# Side-chain preferences of an antibody Fv against a Cro/CI family regulator

The surface covered by the binder is largely helical, combining acidic side chains with small and aliphatic residues around a short glycine loop. It belongs to a Cro/CI family transcriptional regulator from Comamonadaceae, and the binder is an antibody Fv.

Target sequence: MKPSEDSMEALDEAIAIAGGVGVLASRIGVAASAPNMWKKRRSVPAEHCPAIERETGVRCERLRACVPWDVLRMQSQPAVEA

Starting Fv: VH: EVQLVESGGGLVKPGGSLRLSCAASGFTLSSYPMHWVRQTPEKRLEWVATIIGKNGNTYFPDSVKGRFTISRDNAKNSLYLQMNSLRAEDTAVYYCARYNHGEEDDDQYGMDVWGQGTTVTVSS VL: DIVMTQTPLSLSVTPGQPASISCKSSQRVREFGEYILLNWYLQKPGQSPQLLIYNASNRASGVPDRFSGSGSGTDFTLKISRVEAEDVGVYYCMQRDLGLFTFGGGTKVEIK

The predicted pose of the binder on its target:
Amino acid sequence: MKPSEDSMEALDEAIAIAGGVGVLASRIGVAASAPNMWKKRRSVPAEHCPAIERETGVRCERLRACVPWDVLRMQSQPAVEA
Amino acid sequence: EVQLVESGGGLVKPGGSLRLSCAASGFTLSSYPMHWVRQTPEKRLEWVATIIGKNGNTYFPDSVKGRFTISRDNAKNSLYLQMNSLRAEDTAVYYCARYNHGEEDDDQYGMDVWGQGTTVTVSS
Amino acid sequence: DIVMTQTPLSLSVTPGQPASISCKSSQRVREFGEYILLNWYLQKPGQSPQLLIYNASNRASGVPDRFSGSGSGTDFTLKISRVEAEDVGVYYCMQRDLGLFTFGGGTKVEIK
């Protein structure tokens, strides 16, 4: 599956888990039309992927694979005691 | 015109198998979450299967998980429910339903299109 | 598991009189702004179910304004201000939260 197709499948799952397009939009603080616009563009904005994951459990890596999420997750992890 | 038409119901013995079909017209199946909902002889409605997305992620309640499979054929614009290891409590009218969840800026949310139903009877 | 309990199980209504149907959830039905994850369906005699109300209070397309829904949390109500013969059937509430759908047991509405 092409990365953009997997991204749109991930978005469709997130929408369904959240309870609808407008419901997801409300949960993540975007305009009600925004998730449908992302589907038309076939791209989920990177800045919104963390909130989608928080609300639905659908991973940022599936929503937008080209971003180095592993680096960002390491920065947010609690420091290991030395 | 938007329509769903179920077929494939019938009489089957416990432990048997049956495959239900749902032909869609007037819309593209893969653009919507699609569900099977059954109505028991007591008139209870029970959700039994969901398929979402182009590659078809599937979801089931515990009562049918492992026994039922949902699939679709995008070329035929058709939805299927494979039912295995059937039990008497699976006796019901089976509906396929389209779920509108805000597609194309539509503001309705719910099962907005239902087929006419197909009857499955499981008895000895 | 969420249980959706409808009362009454049946109503016999004189034409032109109001009707009220209750749906109670064993767990809170979540809401997100205007999106309340509770729907109502009507099944007329000999027909498949049809969407009547979504988000607890929003009428589906083509539904007359004599139908109104209200409620939040665990308590929801469907009202028909003036019952007509075409309103006969079984009304079901449905929760659409928590990754699965649960229907109420149904309320049959009949004309006296």
């Amino acid at each position: 599956m092409k990365p953009s197709e997997d991204s749109m499948e991930a978005l469709d799952e997130a929408i369904a888990i959240a309870g609808g397009v407008g419901v997801l939009a409300s949960r993540i603080g975007v305009a009600a039309s925004a998730p449908n616009m992302w589907k038309k563009r076939r791209s989920v904005p990177a800045e919104h992927c963390p909130a989608i994951e928080r609300e639905t459990g659908v991973r940022c890596e599936r929503l937008r694979a080209c971003v180095p999420w592993d680096v960002l997750r390491m920065q947010s992890q609690p420091a290991v005691e030395a | 015109e938007v329509q769903l038409v179920e077929s494939g119901g019938g009489l089957v013995k416990p432990g048997g198998s049956l495959r239900l079909s749902c032909a869609a017209s007037g819309f593209t199946l893969s653009s919507y979450p699609m569900h099977w909902v059954r109505q028991t002889p007591e008139k209870r409605l029970e959700w039994v299967a969901t398929i979402i997305g182009k590659n078809g992620n599937t979801y089931f309640p515990d009562s049918v998980k492992g026994r039922f499979t949902i699939s679709r054929d995008n070329a035929k614009n058709s939805l299927y429910l494979q039912m295995n290891s059937l039990r008497a409590e699976d006796t019901a009218v089976y509906y396929c339903a389209r779920y509108n969840h805000g597609e194309e800026d539509d503001d309705q949310y719910g099962m907005d299109v239902w087929g006419q139903g197909t009857t499955v009877t499981v008895s000895s | 598991d969420i249980v959706m309990t409808q009362t009454p199980l049946s109503l016999s209504v004189t034409p032109g009189q109001p009707a009220s149907i209750s749906c109670k959830s064993s767990q809170r039905v979540r809401e997100f702004g205007e999106y309340i994850l509770l729907n109502w369906y009507l099944q007329k005699p000999g027909q498949s179910p049809q969407l009547l109300i979504y988000n607890a209070s929003n009428r589906a397309s083509g539904v007359p304004d004599r139908f109104s829904g209200s409620g939040s949390g665990t308590d929801f109500t469907l009202k028909i201000s003036r019952v007509e013969a075409e309103d006969v059937g079984v009304y079901y509430c449905m929760q659409r939260d928590l990754g699965l759908f649960t229907f109420g047991g149904g309320t049959k509405v009949e004309i006296k």

All structures and effects described here are computed, and none is measured experimentally. Binder residues are marked HC (heavy chain) or LC (light chain), and unmarked residues belong to the target. Numbering is sequential along each chain and follows no antibody scheme. Each candidate is made from, and compared with, the best design so far, called the baseline.

## 1. HC His101→Ile + HC Tyr109→Trp

Both changes lie in CDR-H3, whose initial contacts are unknown because the starting Fv cannot be placed reliably on the target. The candidate scores below the baseline. It also lacks a dependable binding geometry, so no structural explanation is available.

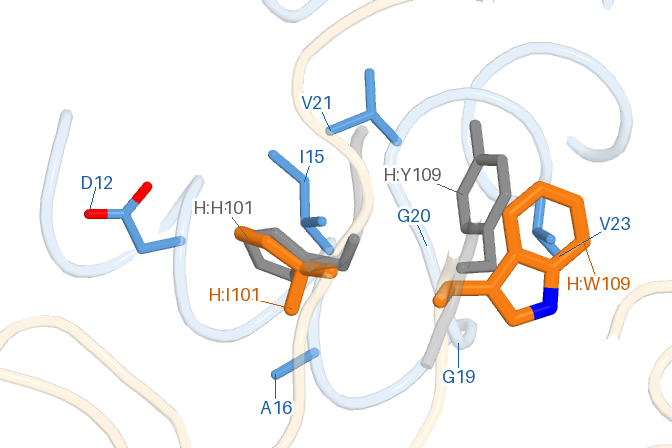
HC His101→Ile + HC Tyr109→Trp near Ala16, Gly19 and Val23, with old side chains gray, new ones orange and target residues blue. Dashes in these pictures mark polar contacts in a single prediction; a bond that most other predictions lack is treated as absent in the text.

## 2. HC Ile52→Tyr + HC Asn55→Tyr + HC Tyr99→Ala

Two aromatic rings enter CDR-H2 and one leaves CDR-H3, again at positions without assigned contacts. The combination is predicted to be deleterious. Placement remains uncertain, and the starting Fv stays the baseline.

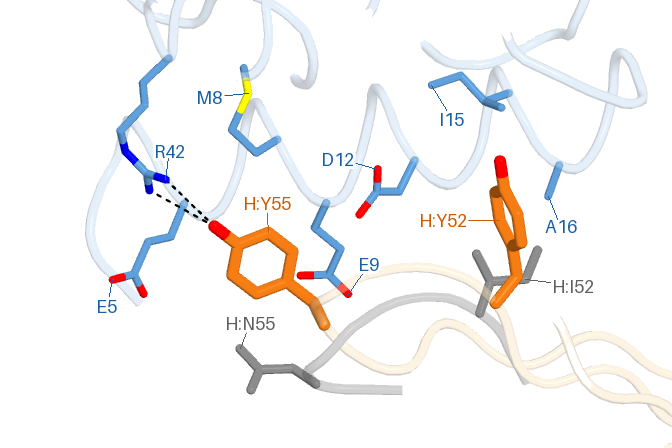
HC Ile52→Tyr + HC Asn55→Tyr near Glu5, Glu9, Asp12 and Ala16.

## 3. HC Asn55→Arg + HC Asn57→Thr + LC Gly99→Leu

Two CDR-H2 asparagines and a CDR-L3 glycine, none with known partners, are replaced. The modelled interface improves greatly, and this candidate becomes the baseline.

The complex is now well defined. HC Arg55 forms a salt bridge with Asp6, lies against Met1 and Glu9 and hydrogen-bonds to Glu9 through its backbone, although the like-charged Arg62 is close. HC Thr57 hydrogen-bonds to Glu13, while LC Leu99 rests on Ala16 and Ile17. Polar pairing and nonpolar burial may both help, but their shares cannot be separated.

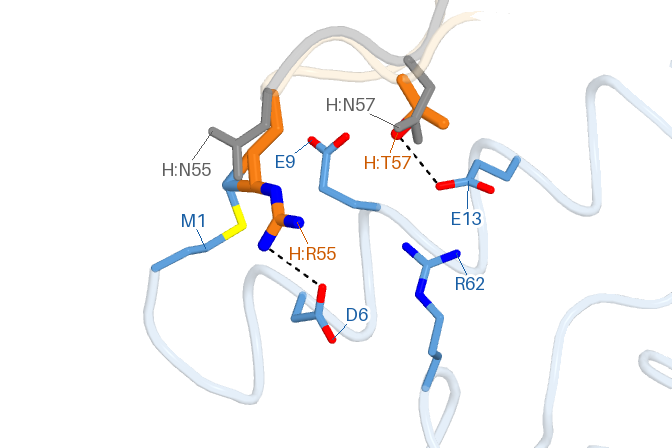
HC Asn55→Arg + HC Asn57→Thr with Asp6, Glu9, Glu13 and Arg62.

## 4. LC Tyr35→Ser + LC Arg96→Gln

LC Tyr35 of CDR-L1 covers Gly22, Val23 and Ser26, and LC Arg96 of CDR-L3 hydrogen-bonds to the Gly19 backbone. The pair of changes scores far above the baseline and is carried forward.

LC Ser35 touches only Val23, and LC Gln96 bonds to the Ala16 backbone. Elsewhere, HC Thr57 gains a hydrogen bond to Glu9, HC Asp105 gains one to Asn36, and HC His101 reaches Gly19. Some contacts disappear, including the like-charge approach of LC Arg30 to Arg27. The benefit probably reflects a resettling of both chains and cannot be assigned to either change.

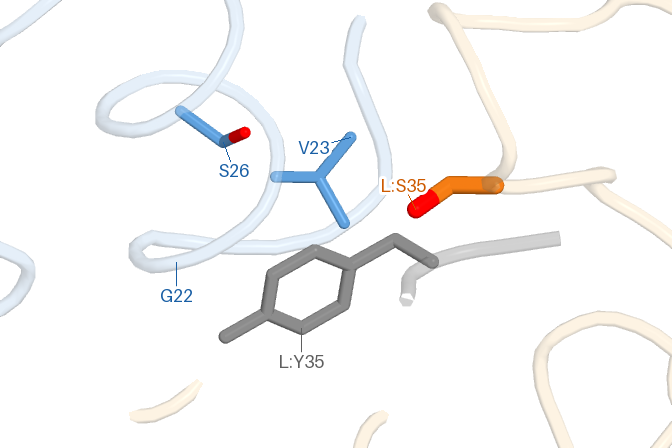
LC Tyr35→Ser beside Gly22, Val23 and Ser26.

## 5. HC Tyr109→Gln + LC Phe32→Ser + LC Ser35→Tyr

HC Tyr109 lies over Gly19, Gly20 and Val23 and hydrogen-bonds to the Gly22 backbone. In CDR-L1, LC Phe32 contacts Ile17, Ala18, Val23, Arg27 and Glu55, while LC Ser35 meets Val23. With the three replaced, the modelled interface deteriorates.

HC Gln109 only grazes the target, LC Ser32 hydrogen-bonds to Ser26 and the backbones of Val23 and Arg27, and LC Tyr35 resumes its earlier contacts. These gains apparently fall short of the aromatic packing lost.

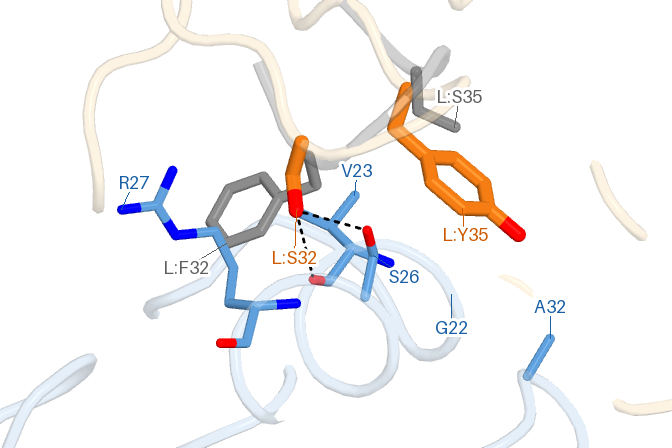
LC Phe32→Ser + LC Ser35→Tyr with Gly22, Val23, Ser26 and Arg27.

## 6. HC Tyr109→His

The tyrosine spanning the glycine loop gives way to a smaller ring. This is expected to reduce affinity sharply. HC His109 keeps Gly19 and Val23 but loses Gly20 and the Gly22 hydrogen bond, and HC His101 no longer lies against Ala16, Gly19 or Gly20. The reach and hydroxyl of tyrosine plausibly help to seat CDR-H3.

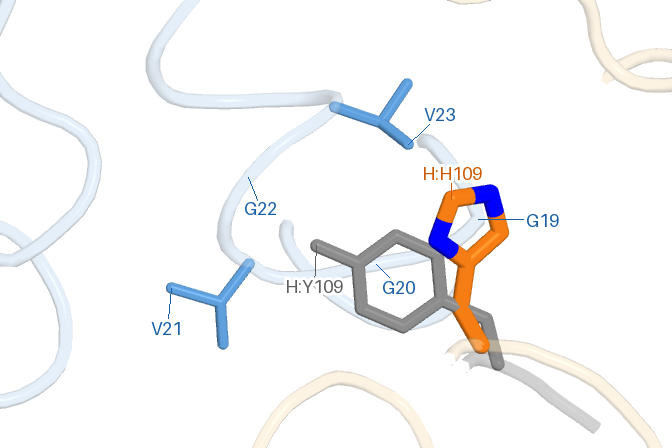
HC Tyr109→His and the segment from Gly19 to Val23.

## 7. HC Ile52→Asn

HC Ile52 in CDR-H2 rests against Asp12. Asparagine is predicted to be strongly deleterious, and the Fv can no longer be positioned with confidence. Since the two residues are similar in size, branched nonpolar bulk seems to matter here, even beside an acidic partner.

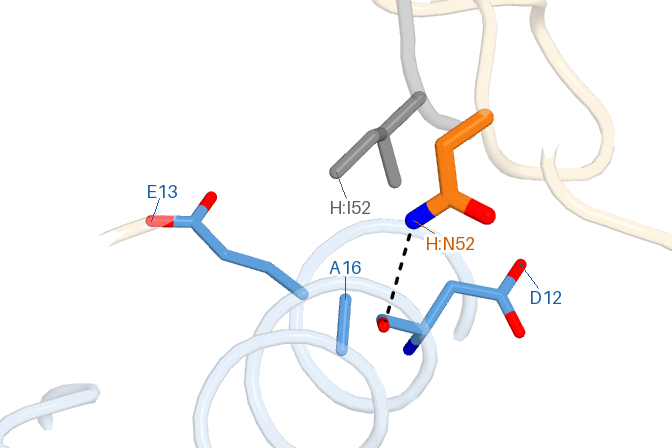
HC Ile52→Asn near Asp12, Glu13 and Ala16.

## 8. HC Glu103→Asp + LC Ser35→Tyr + LC Leu37→Met

HC Glu103 of CDR-H3 brushes Asn36 and Lys39, while in CDR-L1, LC Ser35 touches Val23 and LC Leu37 touches Ala18. This candidate scores below the baseline. HC Asp103 stays peripheral, LC Tyr35 finds no lasting partner, and LC Met37 contacts Gly19 instead of Ala18. HC His101 loses its packing against the glycine loop, suggesting a poorer fit there.

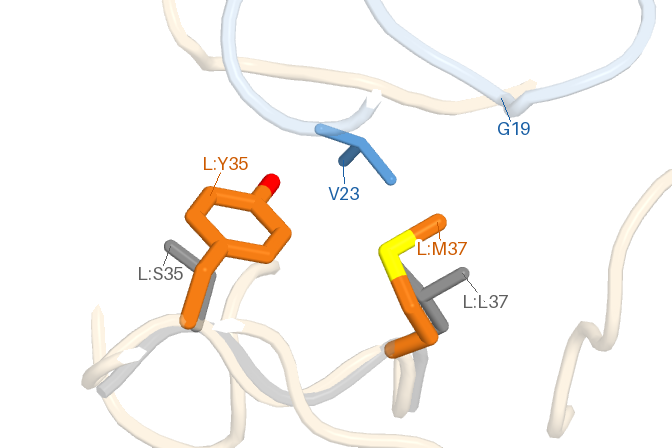
LC Ser35→Tyr + LC Leu37→Met with Gly19 and Val23.

## 9. LC Phe32→Ser

The ring lodged among Ile17, Ala18, Val23, Arg27 and Glu55 is now removed on its own. The modelled interface deteriorates markedly. LC Ser32 touches Arg27 and bonds to the Val23 and Arg27 backbones, but the distant hydrogen bonds from HC Thr57 to Glu9 and HC Tyr59 to Glu13 are lost. The ring probably helps orient the Fv. The milder loss in candidate 5 indicates that the cost depends on accompanying changes.

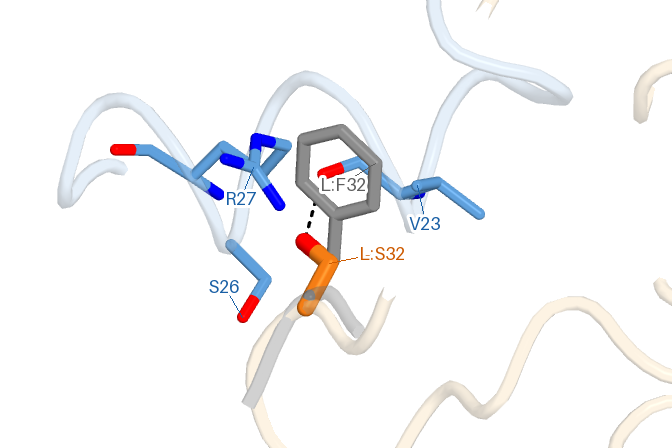
LC Phe32→Ser beside Val23, Ser26 and Arg27.

## 10. HC Glu103→Arg

This change reverses a charge that only skims Asn36 and Lys39. It is expected to reduce affinity. HC Arg103 retains a marginal contact with Asn36, while HC His101 loses packing against Ala16 and the glycine loop. Repulsion from Lys39 is possible, but the direct contacts explain little.

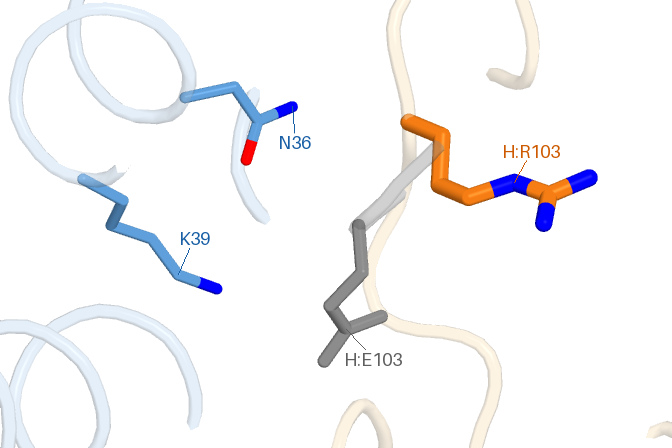
HC Glu103→Arg with Asn36 and Lys39.

## 11. LC Leu37→Asp

A carboxylate replaces the leucine that covers Ala18. The result scores far below the baseline and has no reliable docking geometry. A likely reason is the cost of stripping water from a charge beside a methyl group that offers no compensating interaction.

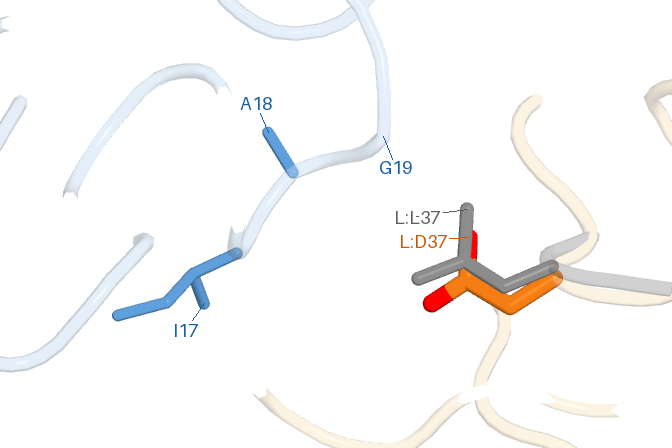
LC Leu37→Asp near Ile17, Ala18 and Gly19.

## 12. HC Asp106→Ser + LC Phe32→Ser + LC Gln96→Arg

HC Asp106 in CDR-H3 has no persistent partner, LC Phe32 occupies the patch around Ile17 and Val23, and LC Gln96 bonds to the Ala16 backbone. Together the changes are predicted to be highly deleterious, leaving new contacts unassignable. Removing the phenylalanine is already costly alone, but the contribution of the other two changes is unresolved.

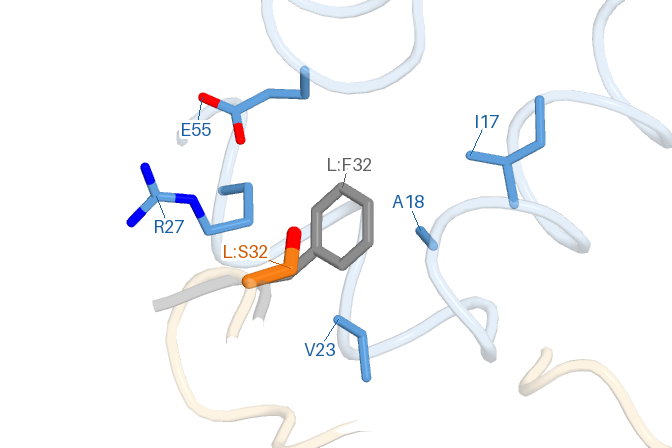
LC Phe32→Ser among Ile17, Ala18, Val23, Arg27 and Glu55.

## 13. HC Arg55→Asn + HC Glu104→Tyr + LC Leu37→His

HC Arg55 engages Asp6 and Glu9, HC Glu104 of CDR-H3 just reaches Asn36, and LC Leu37 sits on Ala18. A large reduction in affinity is expected from this set.

HC Asn55 keeps the Glu9 contacts and trades the Asp6 salt bridge for a hydrogen bond. HC Tyr104 has no stable partner, and LC His37 stays on Ala18, adding a bond to its backbone. HC His101 again loses packing against Ala16 and the glycine loop, which may matter more than these local differences.

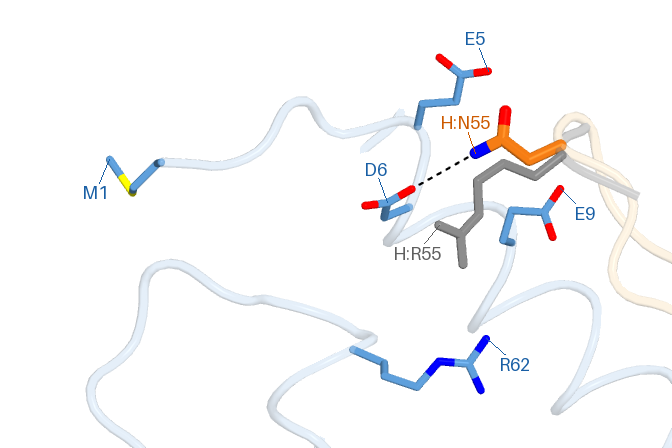
HC Arg55→Asn near Glu5, Asp6, Glu9 and Arg62.

## 14. HC Arg55→Ile

The arginine that pairs with Asp6 and lies along Glu9 becomes a branched hydrophobic residue. The change is predicted to be beneficial and enters the baseline. HC Ile55 preserves the backbone hydrogen bond to Glu9 and nestles against Glu5 and Glu9. Packing on the glutamates' methylene groups may be worth more than an exposed salt bridge, which must compete with water.

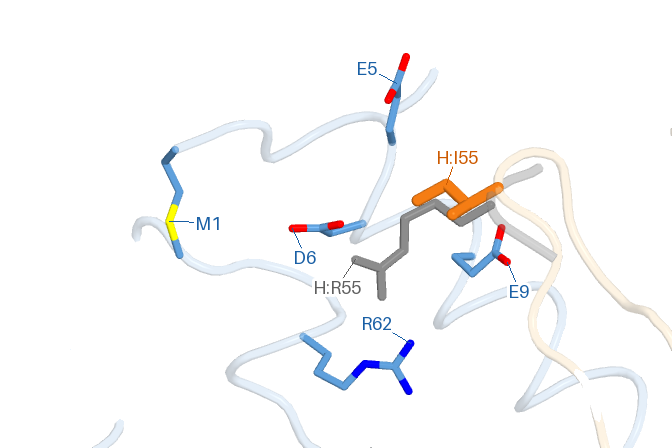
HC Arg55→Ile near Glu5, Asp6, Glu9 and Arg62.

## 15. LC Ser35→Leu

The serine adjoining Val23 is exchanged for a larger, nonpolar residue. The modelled interface deteriorates severely, and the orientation of the Fv becomes uncertain. Size alone is an inadequate explanation, since tyrosine here permits a defined complex. The branched shape of leucine or its lack of a hydroxyl may be responsible.

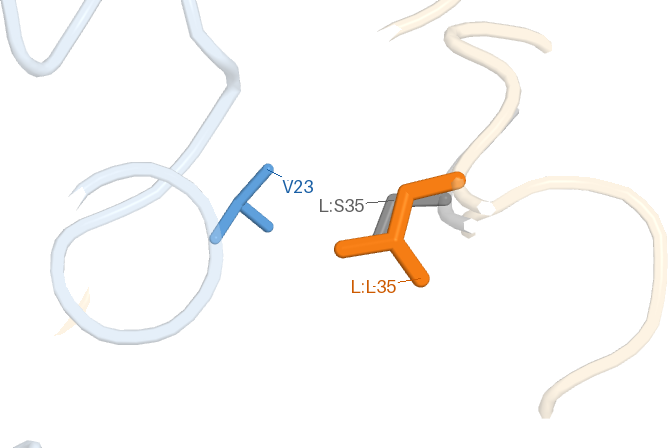
LC Ser35→Leu beside Val23.

## 16. HC Gly53→Tyr + HC Tyr109→Phe + LC Asn55→Trp

HC Gly53 of CDR-H2 lightly contacts Glu9 and Asp12, and LC Asn55 of CDR-L2 grazes Val23. HC Tyr109 covers Gly20 and Val23 and bonds to the Gly22 backbone. The candidate scores far below the baseline and yields no trustworthy complex. Crowding by the two added aromatic groups and loss of the tyrosine hydroxyl are both plausible causes.

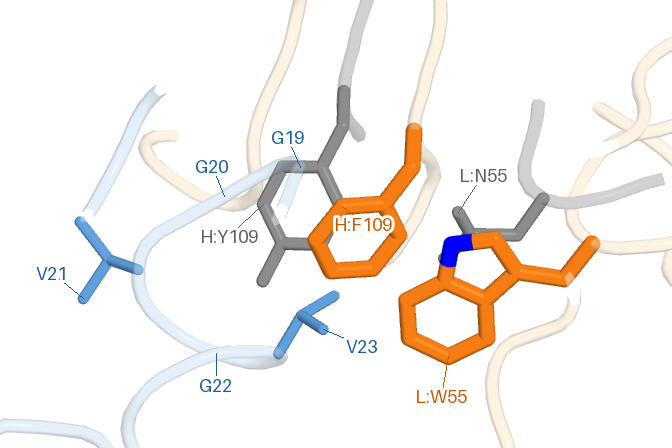
HC Tyr109→Phe + LC Asn55→Trp along the segment from Gly19 to Val23.

## 17. HC Gly53→Glu + HC Asp105→Thr + LC Leu99→Trp

HC Gly53 borders Glu9 and Asp12, HC Asp105 hydrogen-bonds to Asn36, and LC Leu99 covers Ala16 and Ile17. Replacing them is expected to reduce affinity greatly, and no dependable arrangement emerges. Repulsion between acids, a lost hydrogen bond or an oversized indole could each contribute.

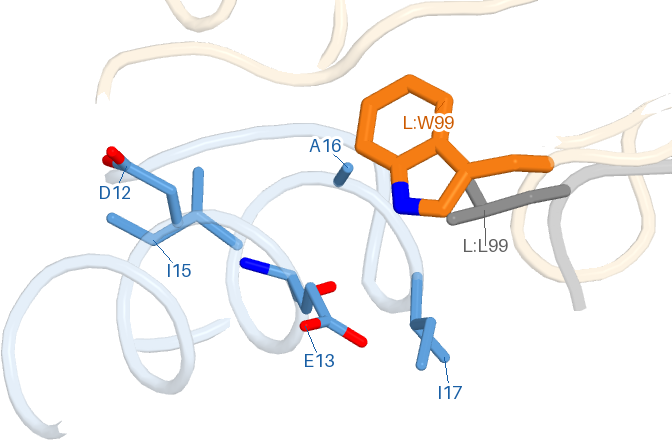
LC Leu99→Trp near Glu13, Ala16 and Ile17.

## 18. HC Ile55→Arg + LC Leu99→Pro

HC Ile55 lies against Glu5 and Glu9, and LC Leu99 against Ala16 and Ile17. The pair of changes is predicted to be strongly deleterious, with no reliable placement of the Fv. Only the proline distinguishes this sequence from the well-defined candidate 4, which implicates it in that loss. It probably removes packing and constrains the CDR-L3 backbone.

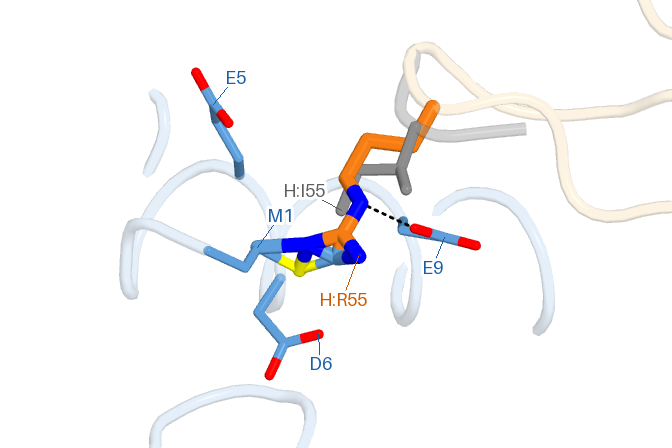
HC Ile55→Arg with Met1, Glu5, Asp6 and Glu9.

## The resulting design and the preferences of the target

Candidate 14 is the best overall, scoring far above the start with a confidently modelled interface. It carries HC Asn55→Ile + HC Asn57→Thr + LC Tyr35→Ser + LC Arg96→Gln + LC Gly99→Leu.

Final Fv: VH: EVQLVESGGGLVKPGGSLRLSCAASGFTLSSYPMHWVRQTPEKRLEWVATIIGKIGTTYFPDSVKGRFTISRDNAKNSLYLQMNSLRAEDTAVYYCARYNHGEEDDDQYGMDVWGQGTTVTVSS VL: DIVMTQTPLSLSVTPGQPASISCKSSQRVREFGESILLNWYLQKPGQSPQLLIYNASNRASGVPDRFSGSGSGTDFTLKISRVEAEDVGVYYCMQQDLLLFTFGGGTKVEIK

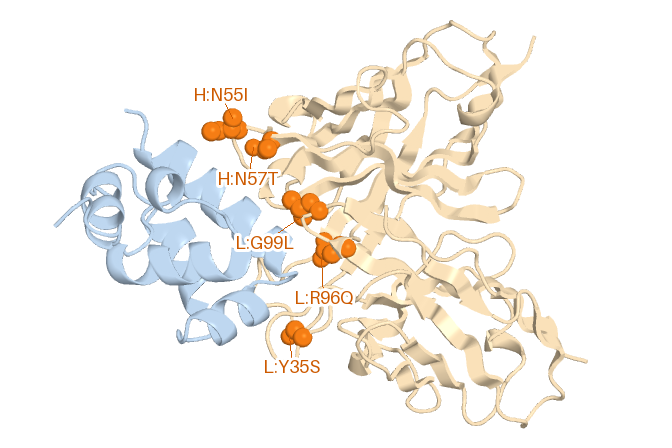
The whole final complex, with the target pale blue, the binder pale orange and side chains that differ from the start as orange spheres.

Along the acidic helix, the predictions favor aliphatic packing combined with neutral hydrogen-bond donors. HC Ile52 meets Asp12, and HC Ile55 is preferred to a salt-bridging arginine. The CDR-H2 backbone and HC Thr57 hold Glu9, while HC Tyr59 bonds to Glu13.

Around the glycine loop, they favor the rings of HC His101 and HC Tyr109, with HC Gly102 and HC Asp105 engaging Asn36. The patch formed by Ala16, Ile17, Ala18 and Val23 suits the hydrophobic LC Phe32, LC Leu37 and LC Leu99, accompanied by the jointly introduced polar pair LC Ser35 and LC Gln96.

The clearest changes to avoid are asparagine at HC 52, arginine at HC 103, histidine at HC 109, serine at LC 32, leucine at LC 35, aspartate at LC 37 and proline at LC 99. Across these models, new hydrogen bonds tend not to repay the loss of well-fitted nonpolar packing.